# Redesigning an antibody Fv against a LysR family regulator

The starting design is an antibody Fv with no reliably predicted position on its target, a LysR family transcriptional regulator from Leuconostoc mesenteroides, possibly just one domain of it. Every structure here is computed, and every effect is read from a predicted interface rather than measured.

Target: MEIKQLEYFVTAHNCGSLSKAAAKLFTTQPNVSRVIKLFEQELGSPLFERTSKGLKLTAYGKSIYSYAKKF

Starting design: VH: EVQLVESGGGLVKPGGSLRLSCAASGFTGLAISTHWVRQAPGKGLEWVSSIMIDGITIYYADSVKGRFTISRDNSGNSLFLQMNSLRVEDTAVYYCARREMSLTRRRLGIPMGNWGQGTLVTVSS VL: QSVLTQTPSASGTPGQRVTISCSGSRSQFAVGAVYWFQQFPGAAPQLLIYRINRRPSGVPARFSGSKSDTSASLAISGLRSEDEAHYYCAALDVILKRIVFGGGTKVTVL

Predicted structure:
Amino acid sequence: MEIKQLEYFVTAHNCGSLSKAAAKLFTTQPNVSRVIKLFEQELGSPLFERTSKGLKLTAYGKSIYSYAKKF
Amino acid sequence: EVQLVESGGGLVKPGGSLRLSCAASGFTGLAISTHWVRQAPGKGLEWVSSIMIDGITIYYADSVKGRFTISRDNSGNSLFLQMNSLRVEDTAVYYCARREMSLTRRRLGIPMGNWGQGTLVTVSS
Amino acid sequence: QSVLTQTPSASGTPGQRVTISCSGSRSQFAVGAVYWFQQFPGAAPQLLIYRINRRPSGVPARFSGSKSDTSASLAISGLRSEDEAHYYCAALDVILKRIVFGGGTKVTVL
Repeated sequence: MEIKQLEYFVTAHNCGSLSKAAAKLFTTQPNVSRVIKLFEQELGSPLFERTSKGLKLTAYGKSIYSYAKKF
Repeated sequence: EVQLVESGGGLVKPGGSLRLSCAASGFTGLAISTHWVRQAPGKGLEWVSSIMIDGITIYYADSVKGRFTISRDNSGNSLFLQMNSLRVEDTAVYYCARREMSLTRRRLGIPMGNWGQGTLVTVSS
Repeated sequence: QSVLTQTPSASGTPGQRVTISCSGSRSQFAVGAVYWFQQFPGAAPQLLIYRINRRPSGVPARFSGSKSDTSASLAISGLRSEDEAHYYCAALDVILKRIVFGGGTKVTVL
């Protein structure tokens, strides 16, 4: 299950939006949002921050992304 | 196999300071988060502090804020807790705990699945 | 106070089923990240259950977990003398962004 959370997280950042990530993952935007929210809560810190310009990584999100994208 | 070893505990007077260390060995993944948890004699477990892999996302229990500082080295294999202005109620066994991410399997380890043996801190006049 | 509330003790005879409760707020149980730890005297805690009902490798199937909106339970079926220990629940408080533990339950095997 952790591999799905990592995949959804990486795809969401790469696509720049949850809707585009949902399309690429063959699922719904609410499902992508829920999987990422669960992942953040299990890690103990947010991976994305809310901005007026959309989806942006936190410092923790950048660190996790830099390791996760290598694979 | 994998091992976490705490050190640096001891007897200290109120107002004093101690620095705890936790050394990790045998882990093949990255320490995405590391934690200090304490247990006063005859009491339950209490979370103290957490530090994330970025080295800057840090959380403290209210009871230790402003007195304790968590840190880690660049490798993530050493975790530290600088304890200042110690009080009698800080007397406890201090455990470190770790969560890792496997880069070869893209898999998170079990949350707080690895604990050290603990190091005793006694604050007494 | 962010401490989860556990029953302080539970007991049973060998072969019986013992249930330990852990209660807290909806923010503490909202995501299902509930953990149970077993601690023998003089030893460090050991993870027994994670994600409500998942067992790490080596944990017997007689240990099981469940959750409601504001509580979690650990059940030990077929109680054995080696199950005599302290048991702690823990959760991530999603509002306070911190780990909270229960006060512990001492299980006695009669």

HC and LC mark the binder's heavy and light chains, each numbered sequentially. Every design is built on, and compared with, the parent sequence: the best one so far.

## HC Ile56 to Asn, LC Arg51 to Tyr and LC Leu92 to Arg

With the parent sequence as the baseline, these replacements leave predicted affinity about level. They alter polarity and charge in CDR-H2, L2 and L3, but neither design settles on the target, and the parent stays.

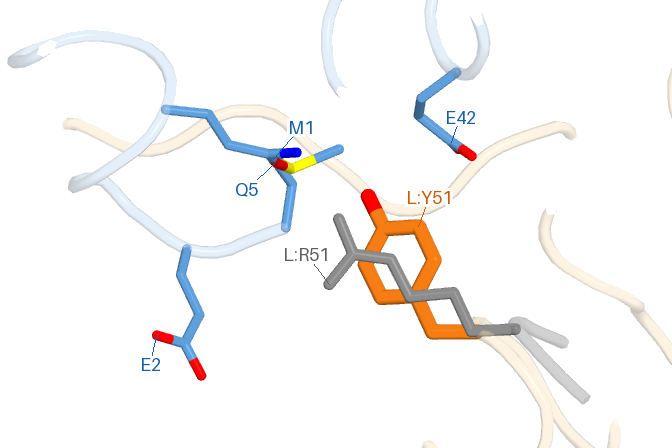
LC Arg51 to Tyr, with the old side chain in gray, the new in orange, and target Met1, Glu2, Gln5 and Glu42 in blue. Here and below, any dashes link polar atoms that lie close in one sampled model; the text follows the consensus of the predictions, so the two can differ.

## HC Met101 to Glu and HC Leu103 to Val

This variant is predicted to bind less strongly than the parent sequence. CDR-H3 gains a negative charge and loses hydrophobic surface. Either could matter, but there are no dependable contacts to check.

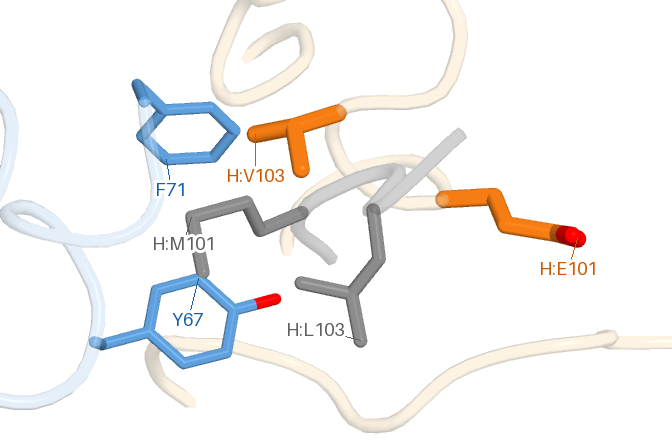
HC Met101 to Glu and Leu103 to Val with target Tyr67 and Phe71, the old binder overlaid on the new pose.

## HC Leu30 to Val, HC Ile32 to Thr and HC Asp54 to Ser

With these replacements, modelled binding weakens. All three side chains, in CDR-H1 and H2, get smaller, which may leave less surface for packing, though the placement remains uncertain.

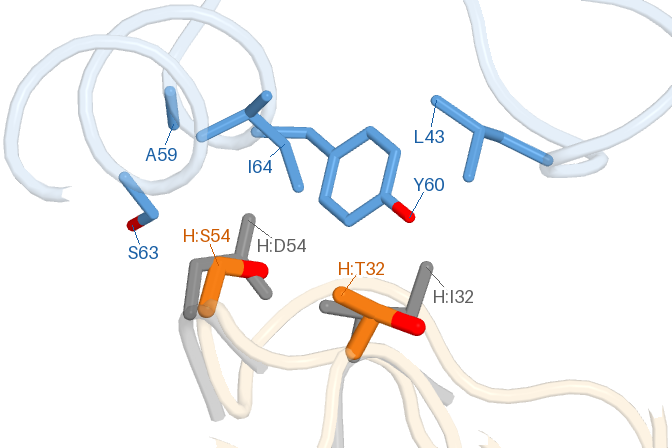
HC Asp54 to Ser and Ile32 to Thr, with target Leu43, Tyr60 and Ile64.

## HC Tyr59 to Leu and LC Arg51 to Tyr

Relative to the parent sequence, this pair lowers predicted affinity. LC Tyr51 already appeared in a neutral design, so suspicion falls on losing the CDR-H2 ring, although no reliable contact supports that.

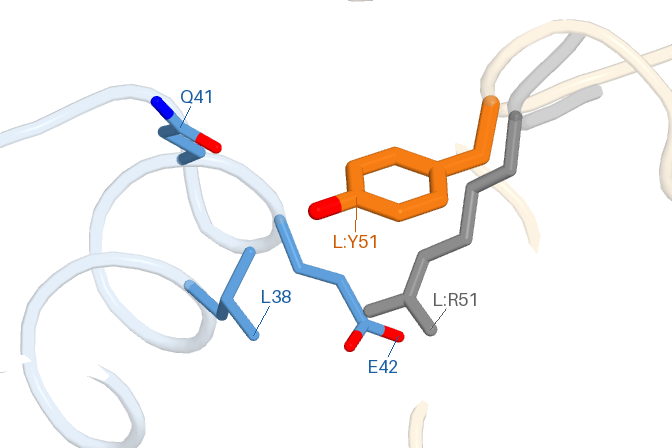
LC Arg51 to Tyr with target Leu38, Gln41 and Glu42, the old binder overlaid on the new pose.

## HC Tyr59 to Leu and HC Thr104 to Met

The variant is expected to bind more weakly than its parent. HC Leu59 now features in two setbacks, here alongside a longer, less polar CDR-H3 residue. It is never tested alone, and the pose stays unresolved.

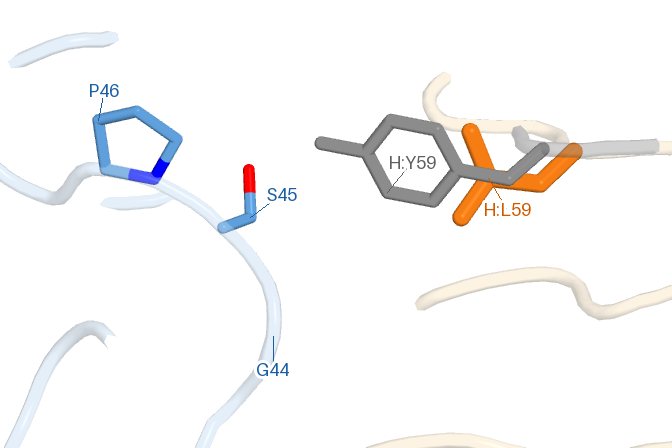
HC Tyr59 to Leu, with target Gly44, Ser45 and Pro46.

## HC Ile53 to Val and HC Asp54 to Tyr

With this pair, computed binding declines. CDR-H2 loses a carbon at one position and trades a small acid for a large ring at the next. No clear interface emerges to explain the result.

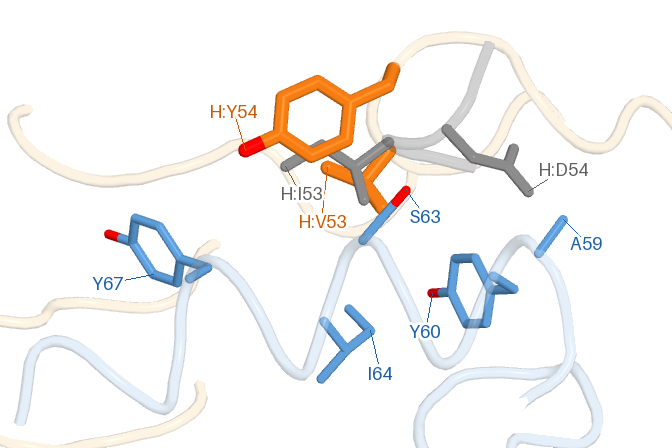
HC Ile53 to Val and Asp54 to Tyr, with target Ala59, Tyr60 and Ser63.

## HC Leu30 to Met, HC Leu103 to Gly and HC Arg106 to Leu

Against the parent baseline, these replacements reduce predicted affinity. Glycine removes a hydrophobic side chain and may loosen CDR-H3, but without a settled complex its effect cannot be separated from the others.

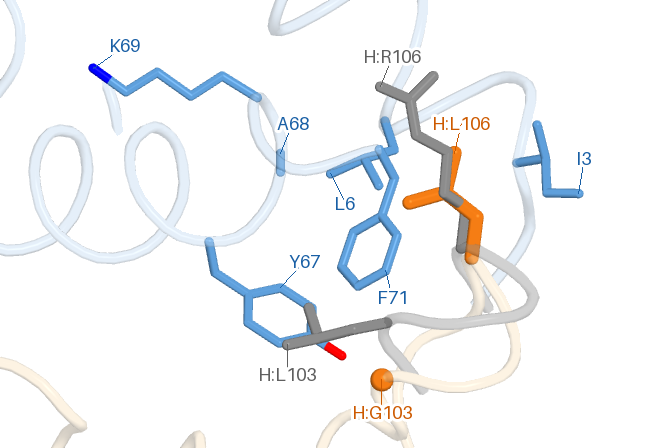
HC Arg106 to Leu and Leu103 to Gly, with target Ile3, Leu6, Tyr67 and Phe71.

## HC Ile32 to His, HC Leu103 to Phe and HC Leu108 to Val

This design is modelled as a weaker binder than the parent sequence. CDR-H1 gains a polar ring, while CDR-H3 grows at one position and shrinks at another. Its contacts are too uncertain to interpret.

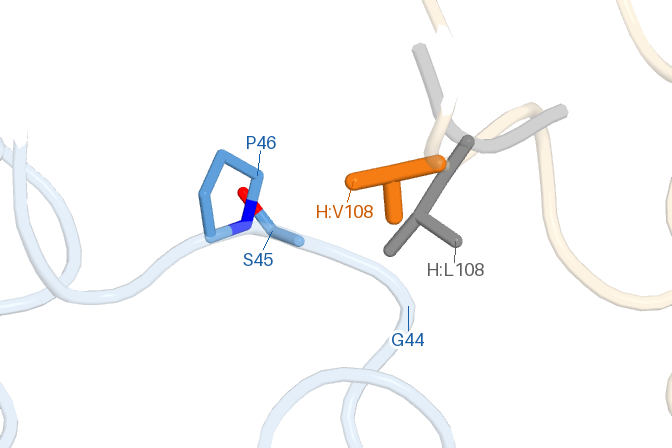
HC Leu108 to Val with target Gly44, Ser45 and Pro46, the old binder overlaid on the new pose.

## HC Leu30 to Met and HC Ile32 to Val

With both in place, predicted binding falls. These CDR-H1 side chains stay hydrophobic, so shape may matter as well as chemistry, though the Fv still lacks a definite position.

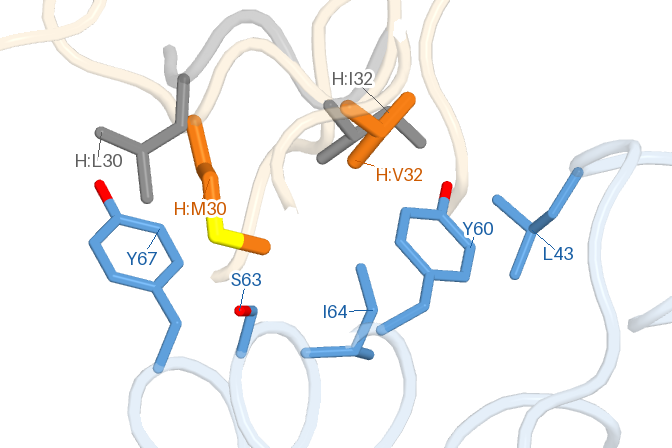
HC Ile32 to Val and Leu30 to Met, with target Leu43, Tyr60, Ile64 and Tyr67.

## HC Leu30 to Asp, HC Arg99 to Trp and HC Arg106 to Thr

Compared with the parent sequence, this set lowers computed affinity. It adds an acid to CDR-H1 and strips two positive charges from CDR-H3, with no trustworthy pose to show which matters.

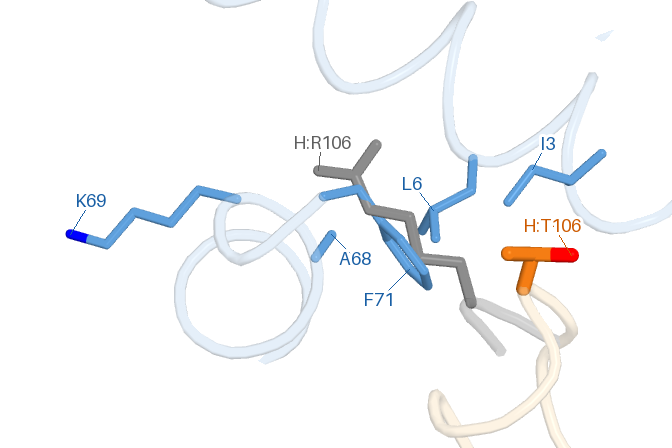
HC Arg106 to Thr, with target Ile3, Leu6 and Phe71.

## HC Ile32 to Asp and HC Leu108 to Lys

The variant is predicted to bind less tightly than its parent. Two hydrophobic residues become charged, which would make them costly to bury. That is only an inference, since the design finds no firm placement.

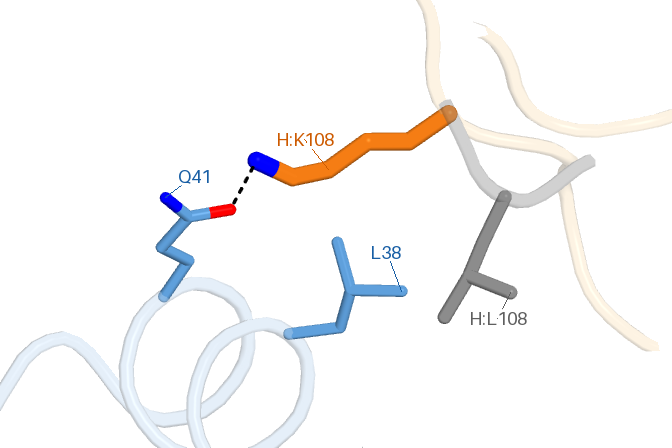
HC Leu108 to Lys with target Leu38 and Gln41, the old binder overlaid on the new pose.

## HC Met52 to Leu and LC Arg51 to Phe

With these replacements, predicted binding improves greatly. The Fv now takes a defined pose, with HC Leu52 in CDR-H2 against target Tyr60 and LC Phe51 in CDR-L2 against target Met1. Both are hydrophobic pairings, and leucine, less flexible than methionine, may seat more readily on the ring. Neither can be credited alone, and both carry forward into the new parent sequence.

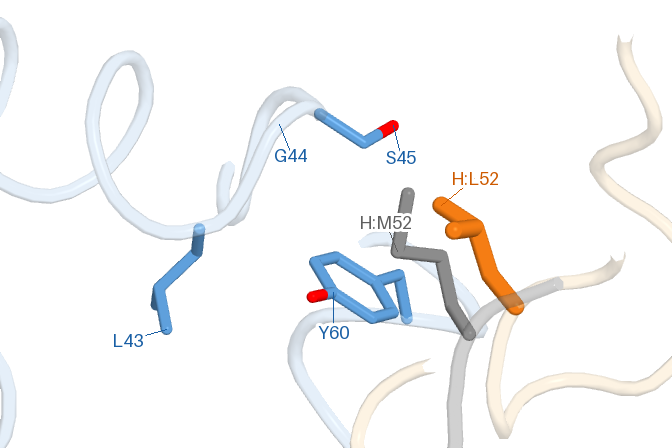
HC Met52 to Leu, with target Leu43, Gly44, Ser45 and Tyr60.

## HC Thr104 to Ser, LC Leu92 to Trp and LC Val94 to Ile

With the new parent as the baseline, these replacements sharply lower predicted affinity. In the parent, HC Thr104 has no consistent contact, LC Leu92 grazes target Gln41, Glu42 and Gly44, and LC Val94 rests against target Gln41. The variant loses its defined pose. Extra bulk in CDR-L3 may crowd this edge of the site, and the parent is kept.

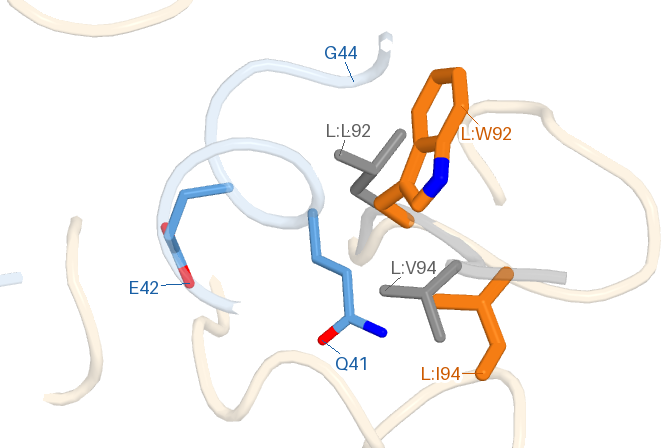
LC Leu92 to Trp and Val94 to Ile with target Gln41, Glu42 and Gly44, the variant overlaid on the earlier pose.

## HC Arg106 to Glu, LC Gly32 to Pro and LC Phe51 to Arg

This variant is predicted to bind more strongly than the parent sequence. Like the phenylalanine, the restored LC Arg51 lies against target Met1, but it also packs against target Glu2 and forms salt bridges with Glu2 and Glu42. A long, positively charged side chain plausibly suits this mix of hydrophobic and acidic surface.

In CDR-L1, Pro32 only brushes target Glu42, and the backbone hydrogen bonds from LC Gly32 and Ala33 to that residue disappear, while LC Leu92 now packs against it. HC Arg106 had only grazed target Ile3, and Glu106 has no lasting contact. The salt bridges are a likely but unproven source of the gain. All three replacements carry forward.

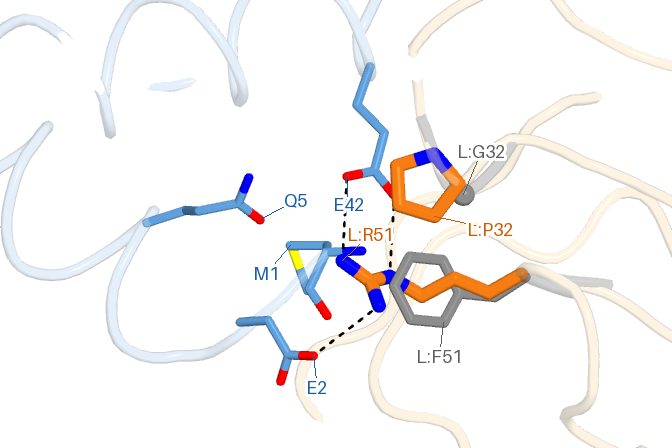
LC Phe51 to Arg and Gly32 to Pro, with target Met1, Glu2, Gln5 and Glu42.

## HC Asp54 to Leu and LC Val94 to Thr

With this pair, modelled binding weakens severely. HC Asp54 had packed against target Ala59 and Tyr60, LC Val94 had lightly touched target Gln41, and the variant has no reliable pose. Serine and tyrosine at HC 54 also appeared in weaker designs, so aspartate may suit this loop, though the contacts do not say why. The parent stays.

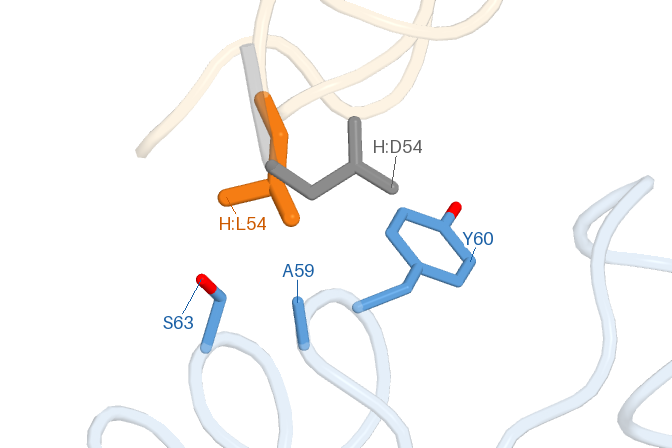
HC Asp54 to Leu, with target Ala59, Tyr60 and Ser63.

## HC Met101 to Ile and LC Arg51 to Val

Set against the parent sequence, these replacements greatly reduce predicted affinity, and the Fv shifts to a different pose. HC Met101 had nestled among target Met1, Leu43, Ile64 and Tyr67, whereas Ile101 just skims target Leu38. LC Val51 packs against target Glu42 but cannot form salt bridges.

An earlier design held a defined pose with uncharged LC Phe51, so charge is probably not the whole story. The two shorter, branched side chains may lack the reach of those they replace. Neither is kept.

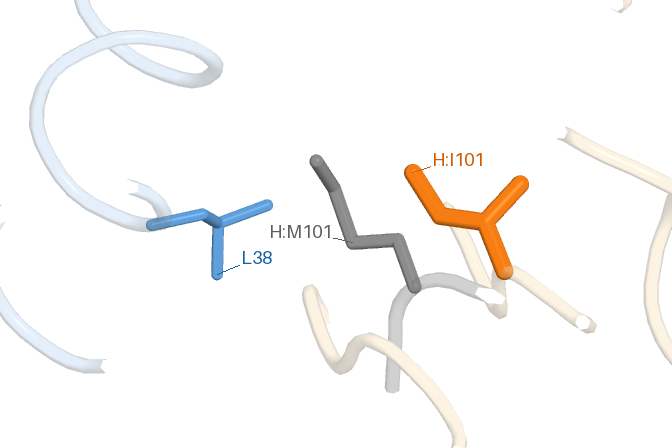
HC Met101 to Ile with target Leu38, the old binder overlaid on the new pose.

## What this target wants from a binder

The best design differs from the start by HC Met52 to Leu, HC Arg106 to Glu and LC Gly32 to Pro. It is predicted to bind far better, with moderate confidence in the modelled interface.

Final design: VH: EVQLVESGGGLVKPGGSLRLSCAASGFTGLAISTHWVRQAPGKGLEWVSSILIDGITIYYADSVKGRFTISRDNSGNSLFLQMNSLRVEDTAVYYCARREMSLTRERLGIPMGNWGQGTLVTVSS VL: QSVLTQTPSASGTPGQRVTISCSGSRSQFAVPAVYWFQQFPGAAPQLLIYRINRRPSGVPARFSGSKSDTSASLAISGLRSEDEAHYYCAALDVILKRIVFGGGTKVTVL

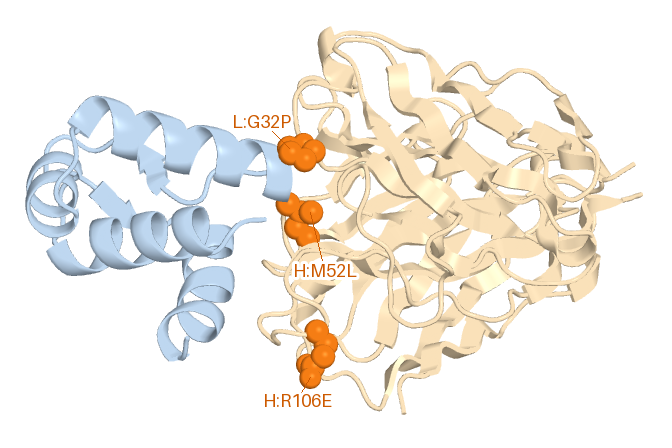
The whole final complex, with the target pale blue, the binder pale orange and side chains that differ from the start as orange spheres.

The predictions favor hydrophobic heavy chain side chains over the target's nonpolar, largely helical face. HC Leu30 and Ile32 together cover target Leu43, Tyr60, Ile64 and Tyr67, while HC Leu52, Ile53 and Asp54 gather around Tyr60. In CDR-H3, the long, flexible Met101 spans the middle of the site, Leu103 meets target Leu6, Tyr67 and Phe71, and Leu108 and Ile110 cover target Met1.

Around the target's acidic Glu2 and Glu42, the models favor arginine. LC Arg51 bridges both, LC Arg54 pairs with Glu2, and HC Arg99 hydrogen bonds to the Glu42 backbone. LC Val31 and Leu92 add modest nonpolar packing there.

Because replacements always came in groups, the cautions are tentative. The predictions argue against shrinking or charging the hydrophobic CDR-H1 and H3 contacts, replacing HC Asp54 or LC Val94, adding bulk to CDR-L3, or putting a short side chain at LC 51.